The target is Si:ch211-161h7.8 from Percomorphaceae, shown here as a stretch that may be one domain of it: MELAYLPRACVGSLWVLLLPPTVQKHNSSIVTPSQLKSMLSSRNIQLFDVRNPDEYQEGHIPQAVNLPLDVVEESLKLPAEQFQQKFVVKAPGKDDANIVFHCKTGIRSAEALGIARQLGFHRARHLKGGYSAWVEQEGN

The starting binder is a minibinder of 89 residues: MSLSEEERERFREVLDESFEEEDGYAEVYAREGDKVYGFIIFYDEEEKDYVVVAFAEPYGSYESYEPSPVFEEYLELAAEYAEEKRRER

Predicted structure:
């Protein structure tokens, strides 16, 4: 894990405030299928399947809530009570570390991640390889 | 205005570290003032190719967003990186 601080450096008795790097890597934005299985087992996850409802109905990861990509932005902007009424789960908090998006293989969930990050969900992550990778792991 | 050589080298260094650490998945974040740009690169089995997903802050509506020249340069570097990985595959 890389922490985002302003680093301090001491030269003799002088403290110098350094600006953060222009280009950096923070926390990893991915969750592997194995990590997801662990989060599901502990029920410490807010899992959003951003596939179309038809895809979700054909099969989905346990505990996943269908939040189709085309409504991710408007849904995450909802007041918490309205979100809960619409999706029947608590609205995610902007500081929550257990928000995970997934789709079929990763593209739509990476887009959802970008939307969530722009809305202030800075710790949101997405499932590496999507539903396809999860099914492959579970089917073995 | 163009990115410095140091900024270009750092961008690639972070992508290389991420790509190796996450087994073919890379992400990097670049700051321009108060804005943060994110770039995600990975091989998509459905597309049968490397894809680049990019996003930008500031907070607010996508409707009002207009990419800066700096964002465009970083996006070009990300696309070049994806192309290189495609050729290596």
């Amino acid at each position: 894990m890389e922490l985002a601080y302003l680093p301090r450096a001491c030269v003799g008795s002088l403290w110098v405030l350094l600006l953060p790097p222009t280009v950096q890597k923070h926390n990893s934005s991915i969750v592997t299928p194995s990590q997801l299985k662990s989060m599901l087992s502990s029920r410490n996850i807010q899992l959003f399947d951003v596939r179309n409802p038809d895809e979700y109905q054909e099969g989905h990861i346990p505990q996943a809530v269908n939040l189709p990509l085309d409504v991710v932005e408007e849904s995450l902007k909802l007041p918490a009570e309205q979100f809960q009424q619409k999706f029947v789960v608590k609205a995610p908090g902007k500081d929550d570390a257990n928000i995970v998006f997934h789709c079929k293989t990763g593209i739509r969930s990476a887009e959802a991640l970008g939307i969530a990050r722009q809305l202030g969900f800075h710790r949101a992550r997405h499932l590496k390889g999507g539903y396809s990778a999860w099914v492959e792991q579970e089917g073995n | 205005m163009s990115l410095s050589e140091e900024e270009r080298e750092r961008f690639r260094e972070v992508l290389d570290e991420s790509f190796e650490e996450e087994d073919g998945y890379a992400e990097v974040y670049a700051r321009e003032g108060d804005k943060v740009y994110g770039f995600i690169i990975f091989y998509d089995e459905e597309e049968k190719d490397y894809v680049v997903v990019a996003f930008a802050e500031p907070y607010g509506s996508y409707e009002s967003y207009e990419p800066s020249p700096v964002f465009e340069e970083y996006l070009e570097l990300a696309a070049e990186y994806a192309e290189e990985k495609r050729r290596e595959r």

Every structure and every binding effect described here is computed, not measured in a laboratory.

## Mutant 1: Glu27 and Asp44

Tell me whether the variant with Glu27 to Tyr and Asp44 to Arg gains or loses affinity for the target. It is predicted to lose a great deal, so the starting design stays the baseline. Glu27, on the binder's first strand, hydrogen-bonds to the target's Ser29, both side chain and backbone. Asp44, on the second strand, hydrogen-bonds to the target's Thr105 and rests against Ile107. With both replaced, the model finds no placement it trusts. A plausible reason is that two small acidic groups serving polar partners have been swapped for much bulkier side chains, but the pair cannot be separated.

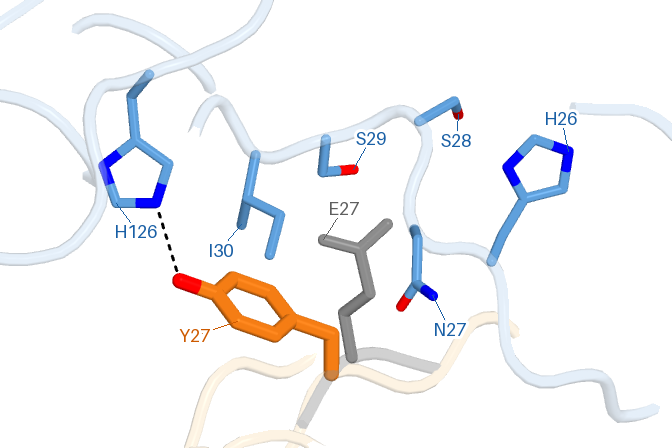
Glu27 to Tyr, with the old side chain in gray, the new one in orange and target residues including Ser28, Ser29 and Ile30 in blue. The close-ups each come from a single predicted structure, whose polar contacts are dashed; the text counts only contacts that most of the models share.

## Mutant 2: Glu27 and Ile40

What do Glu27 to Lys and Ile40 to Phe do to the strength of the complex? They are predicted to weaken it severely, and the baseline stands. Glu27 is again the residue bonded to the target's Ser29. Ile40, on the second strand, only grazes the target's Ala110 and Leu113. The mutant has no dependable modelled pose, so its new contacts cannot be read. Lysine reverses the charge at position 27, close to the target's own Lys25 and Lys128, and that may hurt. Phenylalanine's share of the blame is unknown.

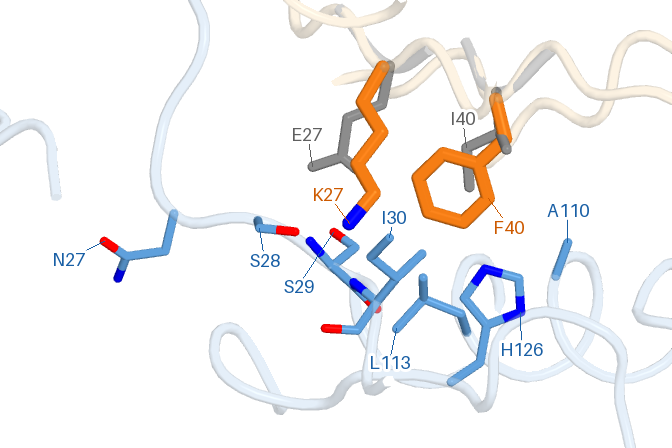
Glu27 to Lys and Ile40 to Phe, laid onto the earlier design's pose, near the target's Ser28, Ser29, Ala110 and Leu113.

## Mutant 3: Glu46, Glu57 and Tyr59

What do Glu46 to Arg, Glu57 to Ile and Tyr59 to Asn do to the binder's affinity for the target? Together they are expected to lower it, and the baseline is kept. Glu46, in a loop, forms a salt bridge with the target's Lys104; arginine there sits near the target's Arg108, positive beside positive. Glu57, on the third strand, leaves Gln118 of the target, and Ile57 touches Arg117 instead. Tyr59, in the following loop, also rests on Gln118, while Asn59 has no lasting contact. Charge repulsion at position 46 is a likely contributor, though not an isolated one.

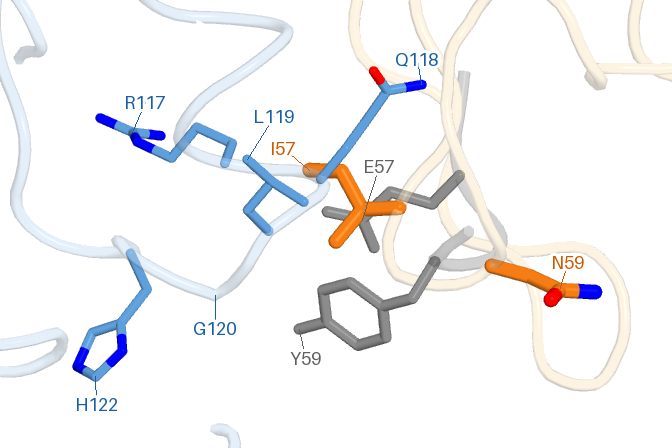
Tyr59 to Asn and Glu57 to Ile, beside the target's Arg117, Gln118 and His122.

## Mutant 4: Ala30

Is Ala30 to Val harmful or helpful to the complex with the target? Harmful, by the prediction, so the baseline does not change. Ala30 sits on the first strand and brushes the target's Thr22 and Val23. Valine makes firmer contact with Val23, which sounds like a gain. Yet the whole pose moves: binder Glu21 loses its salt bridge with the target's Lys25, and Glu22 loses both its contact with Ile30 and its backbone hydrogen bond to Lys128. Perhaps the extra bulk costs more at the first helix than it earns on the strand.

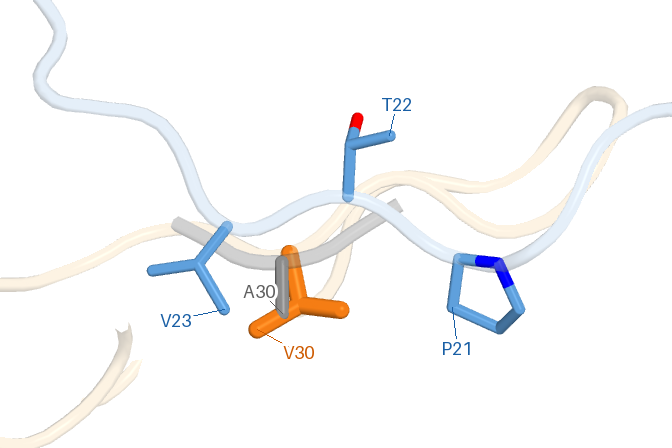
Ala30 to Val, with the old binder laid onto the new pose, near the target's Pro21, Thr22 and Val23.

## Mutant 5: Glu7, Val51 and Tyr62

Characterise the effect of Glu7 to Tyr, Val51 to Asn and Tyr62 to Phe on binding to the target. Unfavourable: binding is predicted to suffer badly, and the baseline remains. Glu7, on the first helix, lightly touches the target's Thr22 and Val23. Val51, on the third strand, lies against the target's Ile107. Tyr62, in a loop, has no lasting contact. The mutant yields no trustworthy pose. Of the three, Val51 has the most to lose, since asparagine puts a polar group against a greasy isoleucine, but that is an inference from a bundled result.

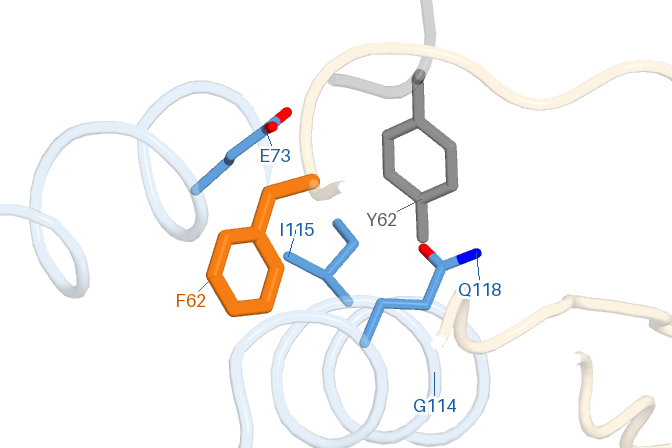
Tyr62 to Phe, laid onto the earlier design's pose, with the target's Glu73, Gly114, Ile115 and Gln118.

## Mutant 6: Pro58

In the computational model, does Pro58 to Ser tighten or loosen the complex with the target? It tightens the complex, and this mutant becomes the new baseline. Pro58, on the third strand, has no steady contact with the target. Ser58 pairs backbone to backbone with the target's Arg117 and touches Gln118. The pose shifts too: binder Glu22 trades its backbone hydrogen bond to Lys128 for a salt bridge with it, while Tyr25 loses contact with His126 and Ala56 loses its backbone bond to Gln118. Proline's ring restricts backbone hydrogen bonding, so serine probably suits this strand edge better.

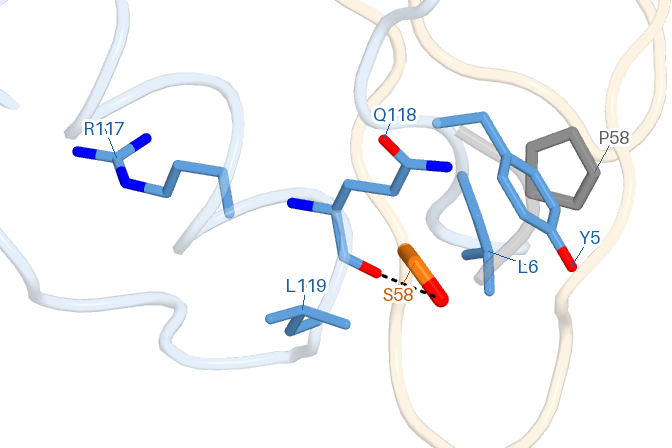
Pro58 to Ser, with the old binder laid onto the new pose, near the target's Arg117, Gln118 and Leu119.

## Mutant 7: Arg31 and Ala56

Tell me whether the variant with Arg31 to Lys and Ala56 to Leu gains or loses affinity for the target. Neither: predicted affinity is about the same, and the baseline is not replaced. Residue 31, on the first strand, pairs with the target's Thr22 through its backbone and touches it, and lysine does exactly the same. On the third strand, Ala56 barely reaches the target's Gln118, whereas Leu56 rests on it. Elsewhere, binder Glu27 picks up a hydrogen bond to the backbone of Ser28, and Ser18 lets go of Lys25. Keeping the positive charge at position 31 may be why so little changes there.

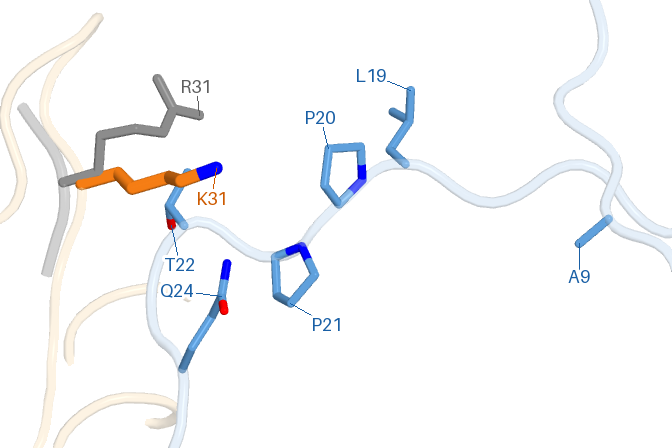
Arg31 to Lys, near the target's Pro21, Thr22 and Gln24.

## Mutant 8: Glu21 and Glu46

What do Glu21 to Asp and Glu46 to Met do to the strength of the complex? The model expects them to weaken it, so the baseline holds. Glu21, on the first helix, forms a salt bridge with the target's Lys25; the shorter Asp21 scarcely reaches it. Glu46, in its loop, forms another with Lys104. Met46 still covers Lys104 and Thr105 but has no charge to offer. The likely reason is the loss of two charge pairs at once, though which matters more is not shown.

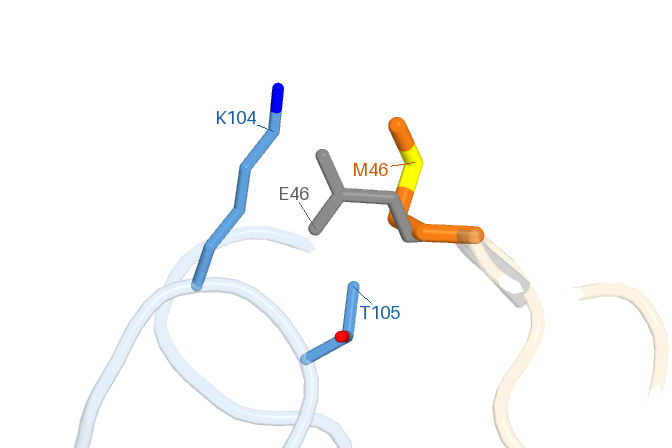
Glu46 to Met, beside the target's Lys104 and Thr105.

## Mutant 9: Ala56 and Val70

What do Ala56 to Ile and Val70 to Leu do to the binder's affinity for the target? They are predicted to raise it, and this mutant is the new baseline. Ala56, on the third strand, only skims the target's Gln118; Ile56 forms a backbone hydrogen bond to it. Residue 70, on the second helix, has no steady contact before or after. As the pose shifts, binder Tyr65 also gains a hydrogen bond to the backbone of Gln118. Isoleucine is a side chain that favours strands, which may help here, but the two mutations were never separated.

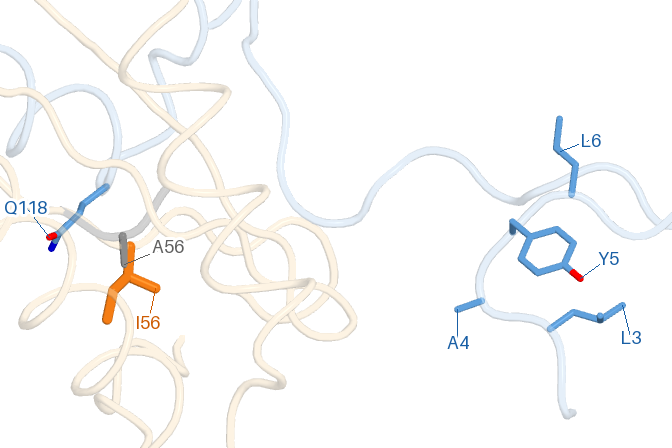
Ala56 to Ile, near the target's Tyr5, Leu6 and Gln118.

## Mutant 10: Ala30, Arg31 and Asp34

Are Ala30 to Val, Arg31 to Gln and Asp34 to Glu harmful or helpful to the complex with the target? Helpful, in the prediction, and the trio is carried forward as the baseline. Val30 touches the target's Pro21, Thr22 and Val23 only lightly, as alanine did with the last two. Gln31 keeps the backbone pairing with Thr22 and adds a hydrogen bond to Gln24, a polar match that may help. Glu34, in a loop, now brushes Val16, where aspartate touched nothing. Ala30 to Val looked unfavourable alone in the starting design, so its value seems to depend on its surroundings.

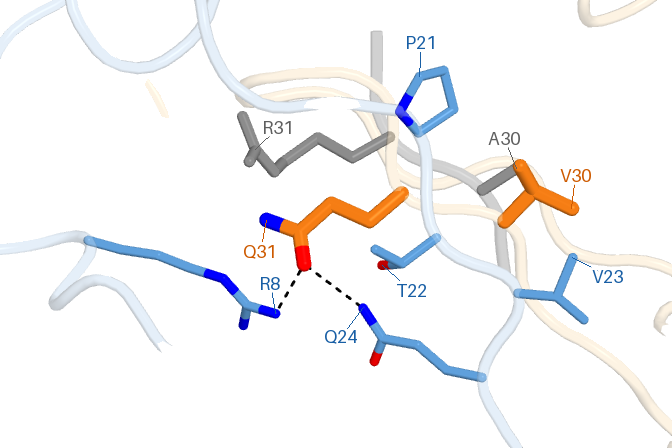
Arg31 to Gln and Ala30 to Val, near the target's Pro21, Thr22, Val23 and Gln24.

## Mutant 11: Glu22, Glu27 and Tyr62

Characterise the effect of Glu22 to Thr, Glu27 to Lys and Tyr62 to His on binding to the target. Strongly unfavourable, according to the model, and the baseline stays put. Glu22, near the end of the first helix, touches the target's Ile30 and forms a salt bridge with Lys128. Glu27 bonds to Ser29. Tyr62 makes no lasting contact. No reliable pose emerges for the mutant. Removing one acidic group and reversing another, in a region with several target lysines, is a reasonable suspect, but the three mutations come as a package.

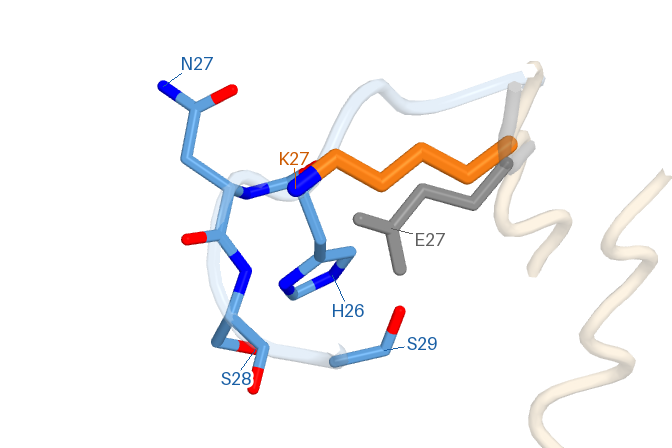
Glu27 to Lys, laid onto the earlier design's pose, near the target's His26, Asn27, Ser28 and Ser29.

## Mutant 12: Glu63

In the computational model, does Glu63 to Ser tighten or loosen the complex with the target? Neither; the modelled complex is about as strong as before, and the baseline is unchanged. Residue 63 lies in a loop and has no steady contact with the target as glutamate or as serine. The only listed difference is that binder Glu32 now touches the target's Pro21. A position this remote can probably change without much consequence.

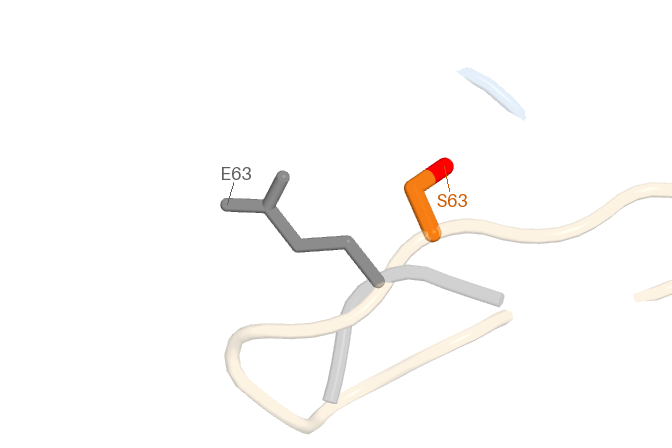
Glu63 to Ser, with no target residue close enough to be drawn.

## Mutant 13: Tyr65

Tell me whether the Tyr65 to Phe variant gains or loses affinity for the target. It is predicted to lose a great deal, and the baseline is retained. Tyr65, in a loop, barely reaches the target's Gln118, and phenylalanine does not hold it at all. The larger change is remote: the pose shifts, binder Glu21 loses its salt bridge with Lys25, and Glu22 loses Ile30 and Lys128, while Asp23 takes up a salt bridge with Lys128. Only a hydroxyl has been removed, so its polar role may matter, but the direct contacts do not explain so large an effect.

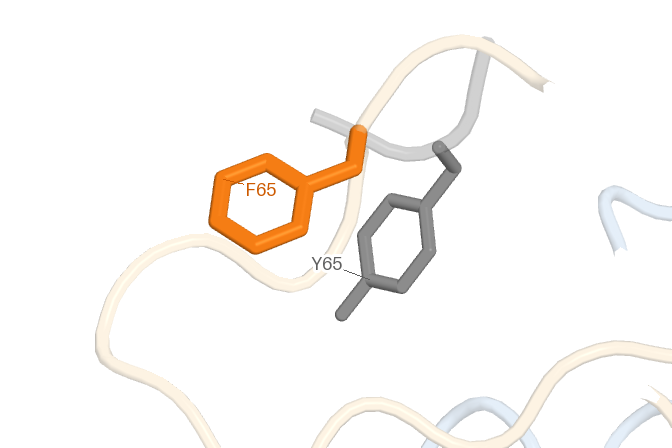
Tyr65 to Phe, with the old binder laid onto the new pose and no target residue close enough to be drawn.

## Mutant 14: Arg10, Glu17 and Asp44

What do Arg10 to Met, Glu17 to Gln and Asp44 to Glu do to the strength of the complex? They are predicted to weaken it greatly, so the baseline is not replaced. Met10, on the first helix, still rests on the target's Val23. Gln17, on the same helix, touches Lys25 more fully than glutamate did. Glu44, on the second strand, keeps both the hydrogen bond to Thr105 and the contact with Ile107. The one listed loss is the hydrogen bond from binder Tyr25 to Ser29. These contacts do not account for the size of the drop.

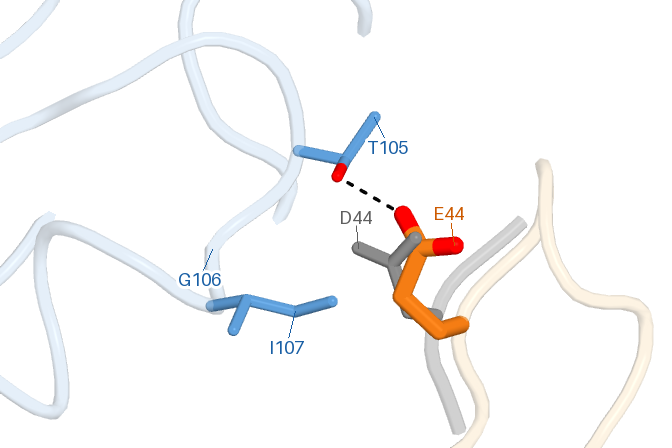
Asp44 to Glu, near the target's Thr105, Gly106 and Ile107.

## Mutant 15: Glu17 and Ser18

What do Glu17 to Ile and Ser18 to Glu do to the binder's affinity for the target? They are expected to lower it sharply, and the baseline stays. Glu17 lightly touches the target's Lys25, and Ile17 does not. Its helix neighbour, residue 18, has no steady contact in either form. The pose moves, and binder Glu22 loses Ile30 and Lys128, while Asp23 loses its backbone hydrogen bond to Lys128. A greasy side chain is a poor partner for a lysine, which may be part of the story.

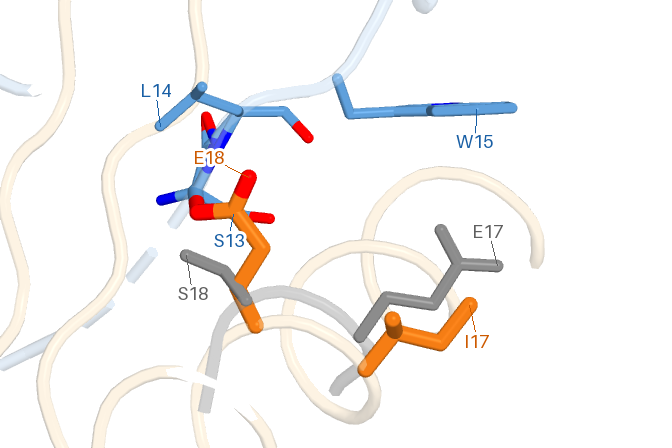
Ser18 to Glu and Glu17 to Ile, with the old binder laid onto the new pose, near the target's Ser13, Leu14 and Trp15.

## Mutant 16: Glu57

Is Glu57 to Ile harmful or helpful to the complex with the target? Very harmful, the model predicts, and the baseline survives. In this baseline Glu57, on the third strand, has a salt bridge with the target's Arg117 and a hydrogen bond to His122. Ile57 touches Arg117 but can offer neither interaction. The pose shifts as well, costing binder Glu21 its salt bridge with Lys25 and Glu22 its contacts with Ile30 and Lys128. Here the mutation stands alone, so the loss belongs to it; the missing charge is the likely start of the trouble.

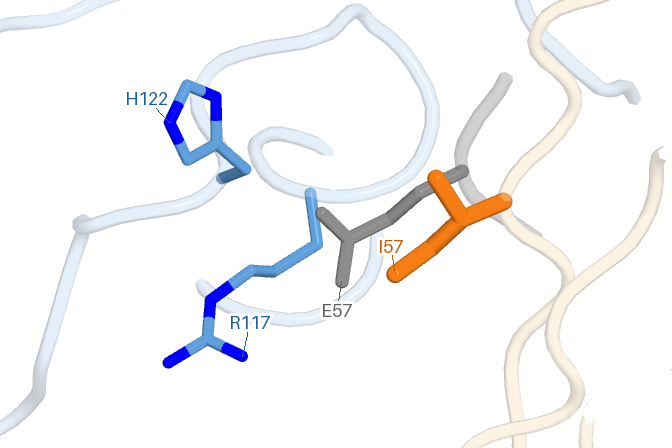
Glu57 to Ile, beside the target's Arg117 and His122.

## Mutant 17: Glu22, Glu57 and Ala79

Characterise the effect of Glu22 to Asn, Glu57 to Ile and Ala79 to Arg on binding to the target. Favourable: binding is predicted to improve, and this mutant becomes the baseline. Ile57 again keeps only its contact with Arg117. Asn22 gives up the salt bridge with Lys128, but hydrogen-bonds to the target's Ser28, still touches Ile30 and forms a backbone hydrogen bond to Lys128. Residue 79, on the second helix, touches nothing steadily in either form. Perhaps the polar asparagine keeps this end of the helix engaged where Glu57 to Ile alone let it slip, but Arg79 may also contribute.

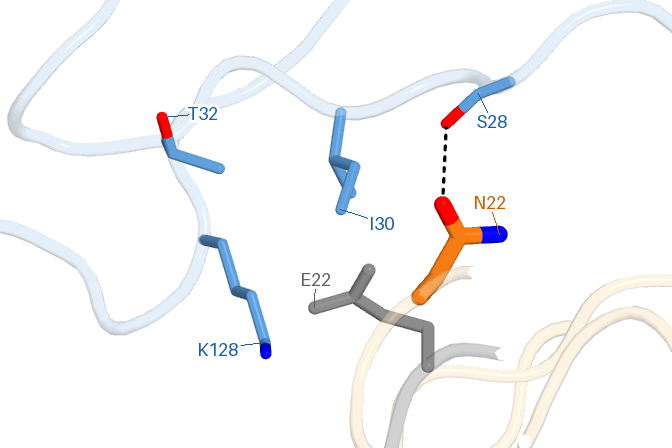
Glu22 to Asn, near the target's Ser28, Ile30 and Lys128.

## Mutant 18: Val30 and Glu46

In the computational model, do Val30 to Ile and Glu46 to Arg tighten or loosen the complex with the target? They loosen it markedly, and the baseline remains. Ile30, on the first strand, makes fuller contact with the target's Val23 than valine does. Glu46 gives up its salt bridge with Lys104; Arg46 moves to Thr105 and lies near the like-charged Arg108. Repulsion there is the probable culprit, although the isoleucine has not been cleared.

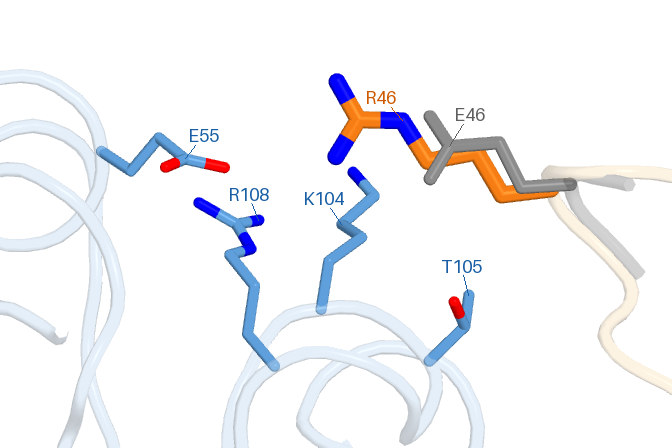
Glu46 to Arg, near the target's Lys104, Thr105 and Arg108.

## Mutant 19: Val30, Gln31 and Ile57

Tell me whether the variant with Val30 to Glu, Gln31 to Leu and Ile57 to Ala gains or loses affinity for the target. It is predicted to lose a great deal, and the baseline stands. Glu30 no longer touches the target. Leu31 loses both the backbone pairing with Thr22 and the hydrogen bond to Gln24. Ala57 still touches Arg117. The pose shifts, and binder Tyr29 loses its backbone pairing with Gln24 and its bond to Arg117. Leucine cannot replace glutamine's polar side-chain bond, one likely cost among several.

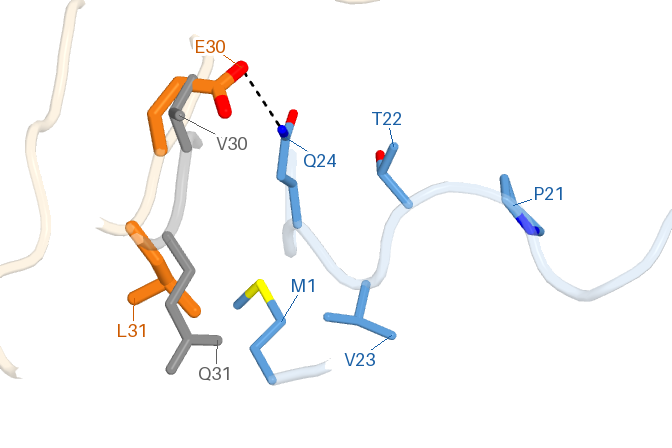
Gln31 to Leu and Val30 to Glu, near the target's Pro21, Thr22, Val23 and Gln24.

## What this target wants from a binder

The best design overall is Mutant 17, predicted to bind far better than the start: MSLSEEERERFREVLDESFEENDGYAEVYVQEGEKVYGFIIFYDEEEKDYVVVAFIISYGSYESYEPSPLFEEYLELAREYAEEKRRER

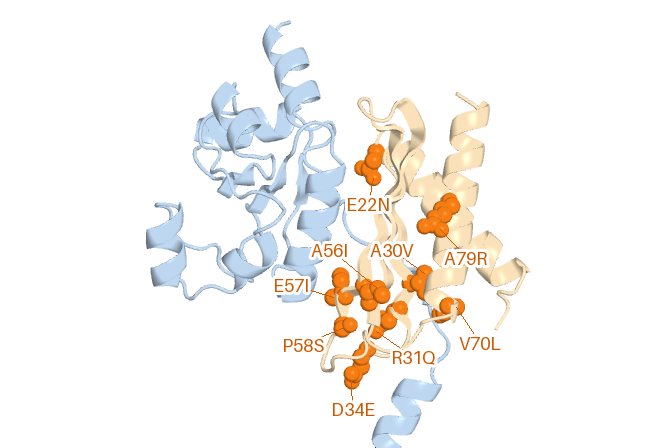
The whole final complex, target in pale blue and binder in pale orange, with side chains that differ from the start as orange spheres.

So what do the predictions favor? First, acidic side chains facing the target's basic patches: Glu21 toward Lys25 and Glu46 toward Lys104. Both replacements tried at position 46, arginine and methionine, came with losses, though always in company. Glu27 serves Ser29, and neither tyrosine nor lysine was tolerated in the sets tested. Asp44 serves Thr105; even glutamate appeared only in a losing set, so caution is wise.

Second, a first strand that stays paired with Thr22 and Gln24. At position 31, a polar or positive side chain looks acceptable and leucine doubtful. Position 30 depends on context: valine lost alone but sat within a winning trio.

Third, a third strand that meets Arg117 and Gln118. Serine at position 58 is the clearest single gain. Isoleucine at 56 is promising, but was tested with a partner. At 57, isoleucine failed alone and succeeded alongside Asn22 and Arg79, so it should not be copied by itself. Val51 offers a greasy surface to Ile107, where a polar asparagine looks risky.

Finally, Tyr65 is best left alone despite its faint contact, while Glu63 seems free to vary. Avoid positive charge near Arg108, and judge a mutation by the pose it leaves behind as well as by the contact it adds.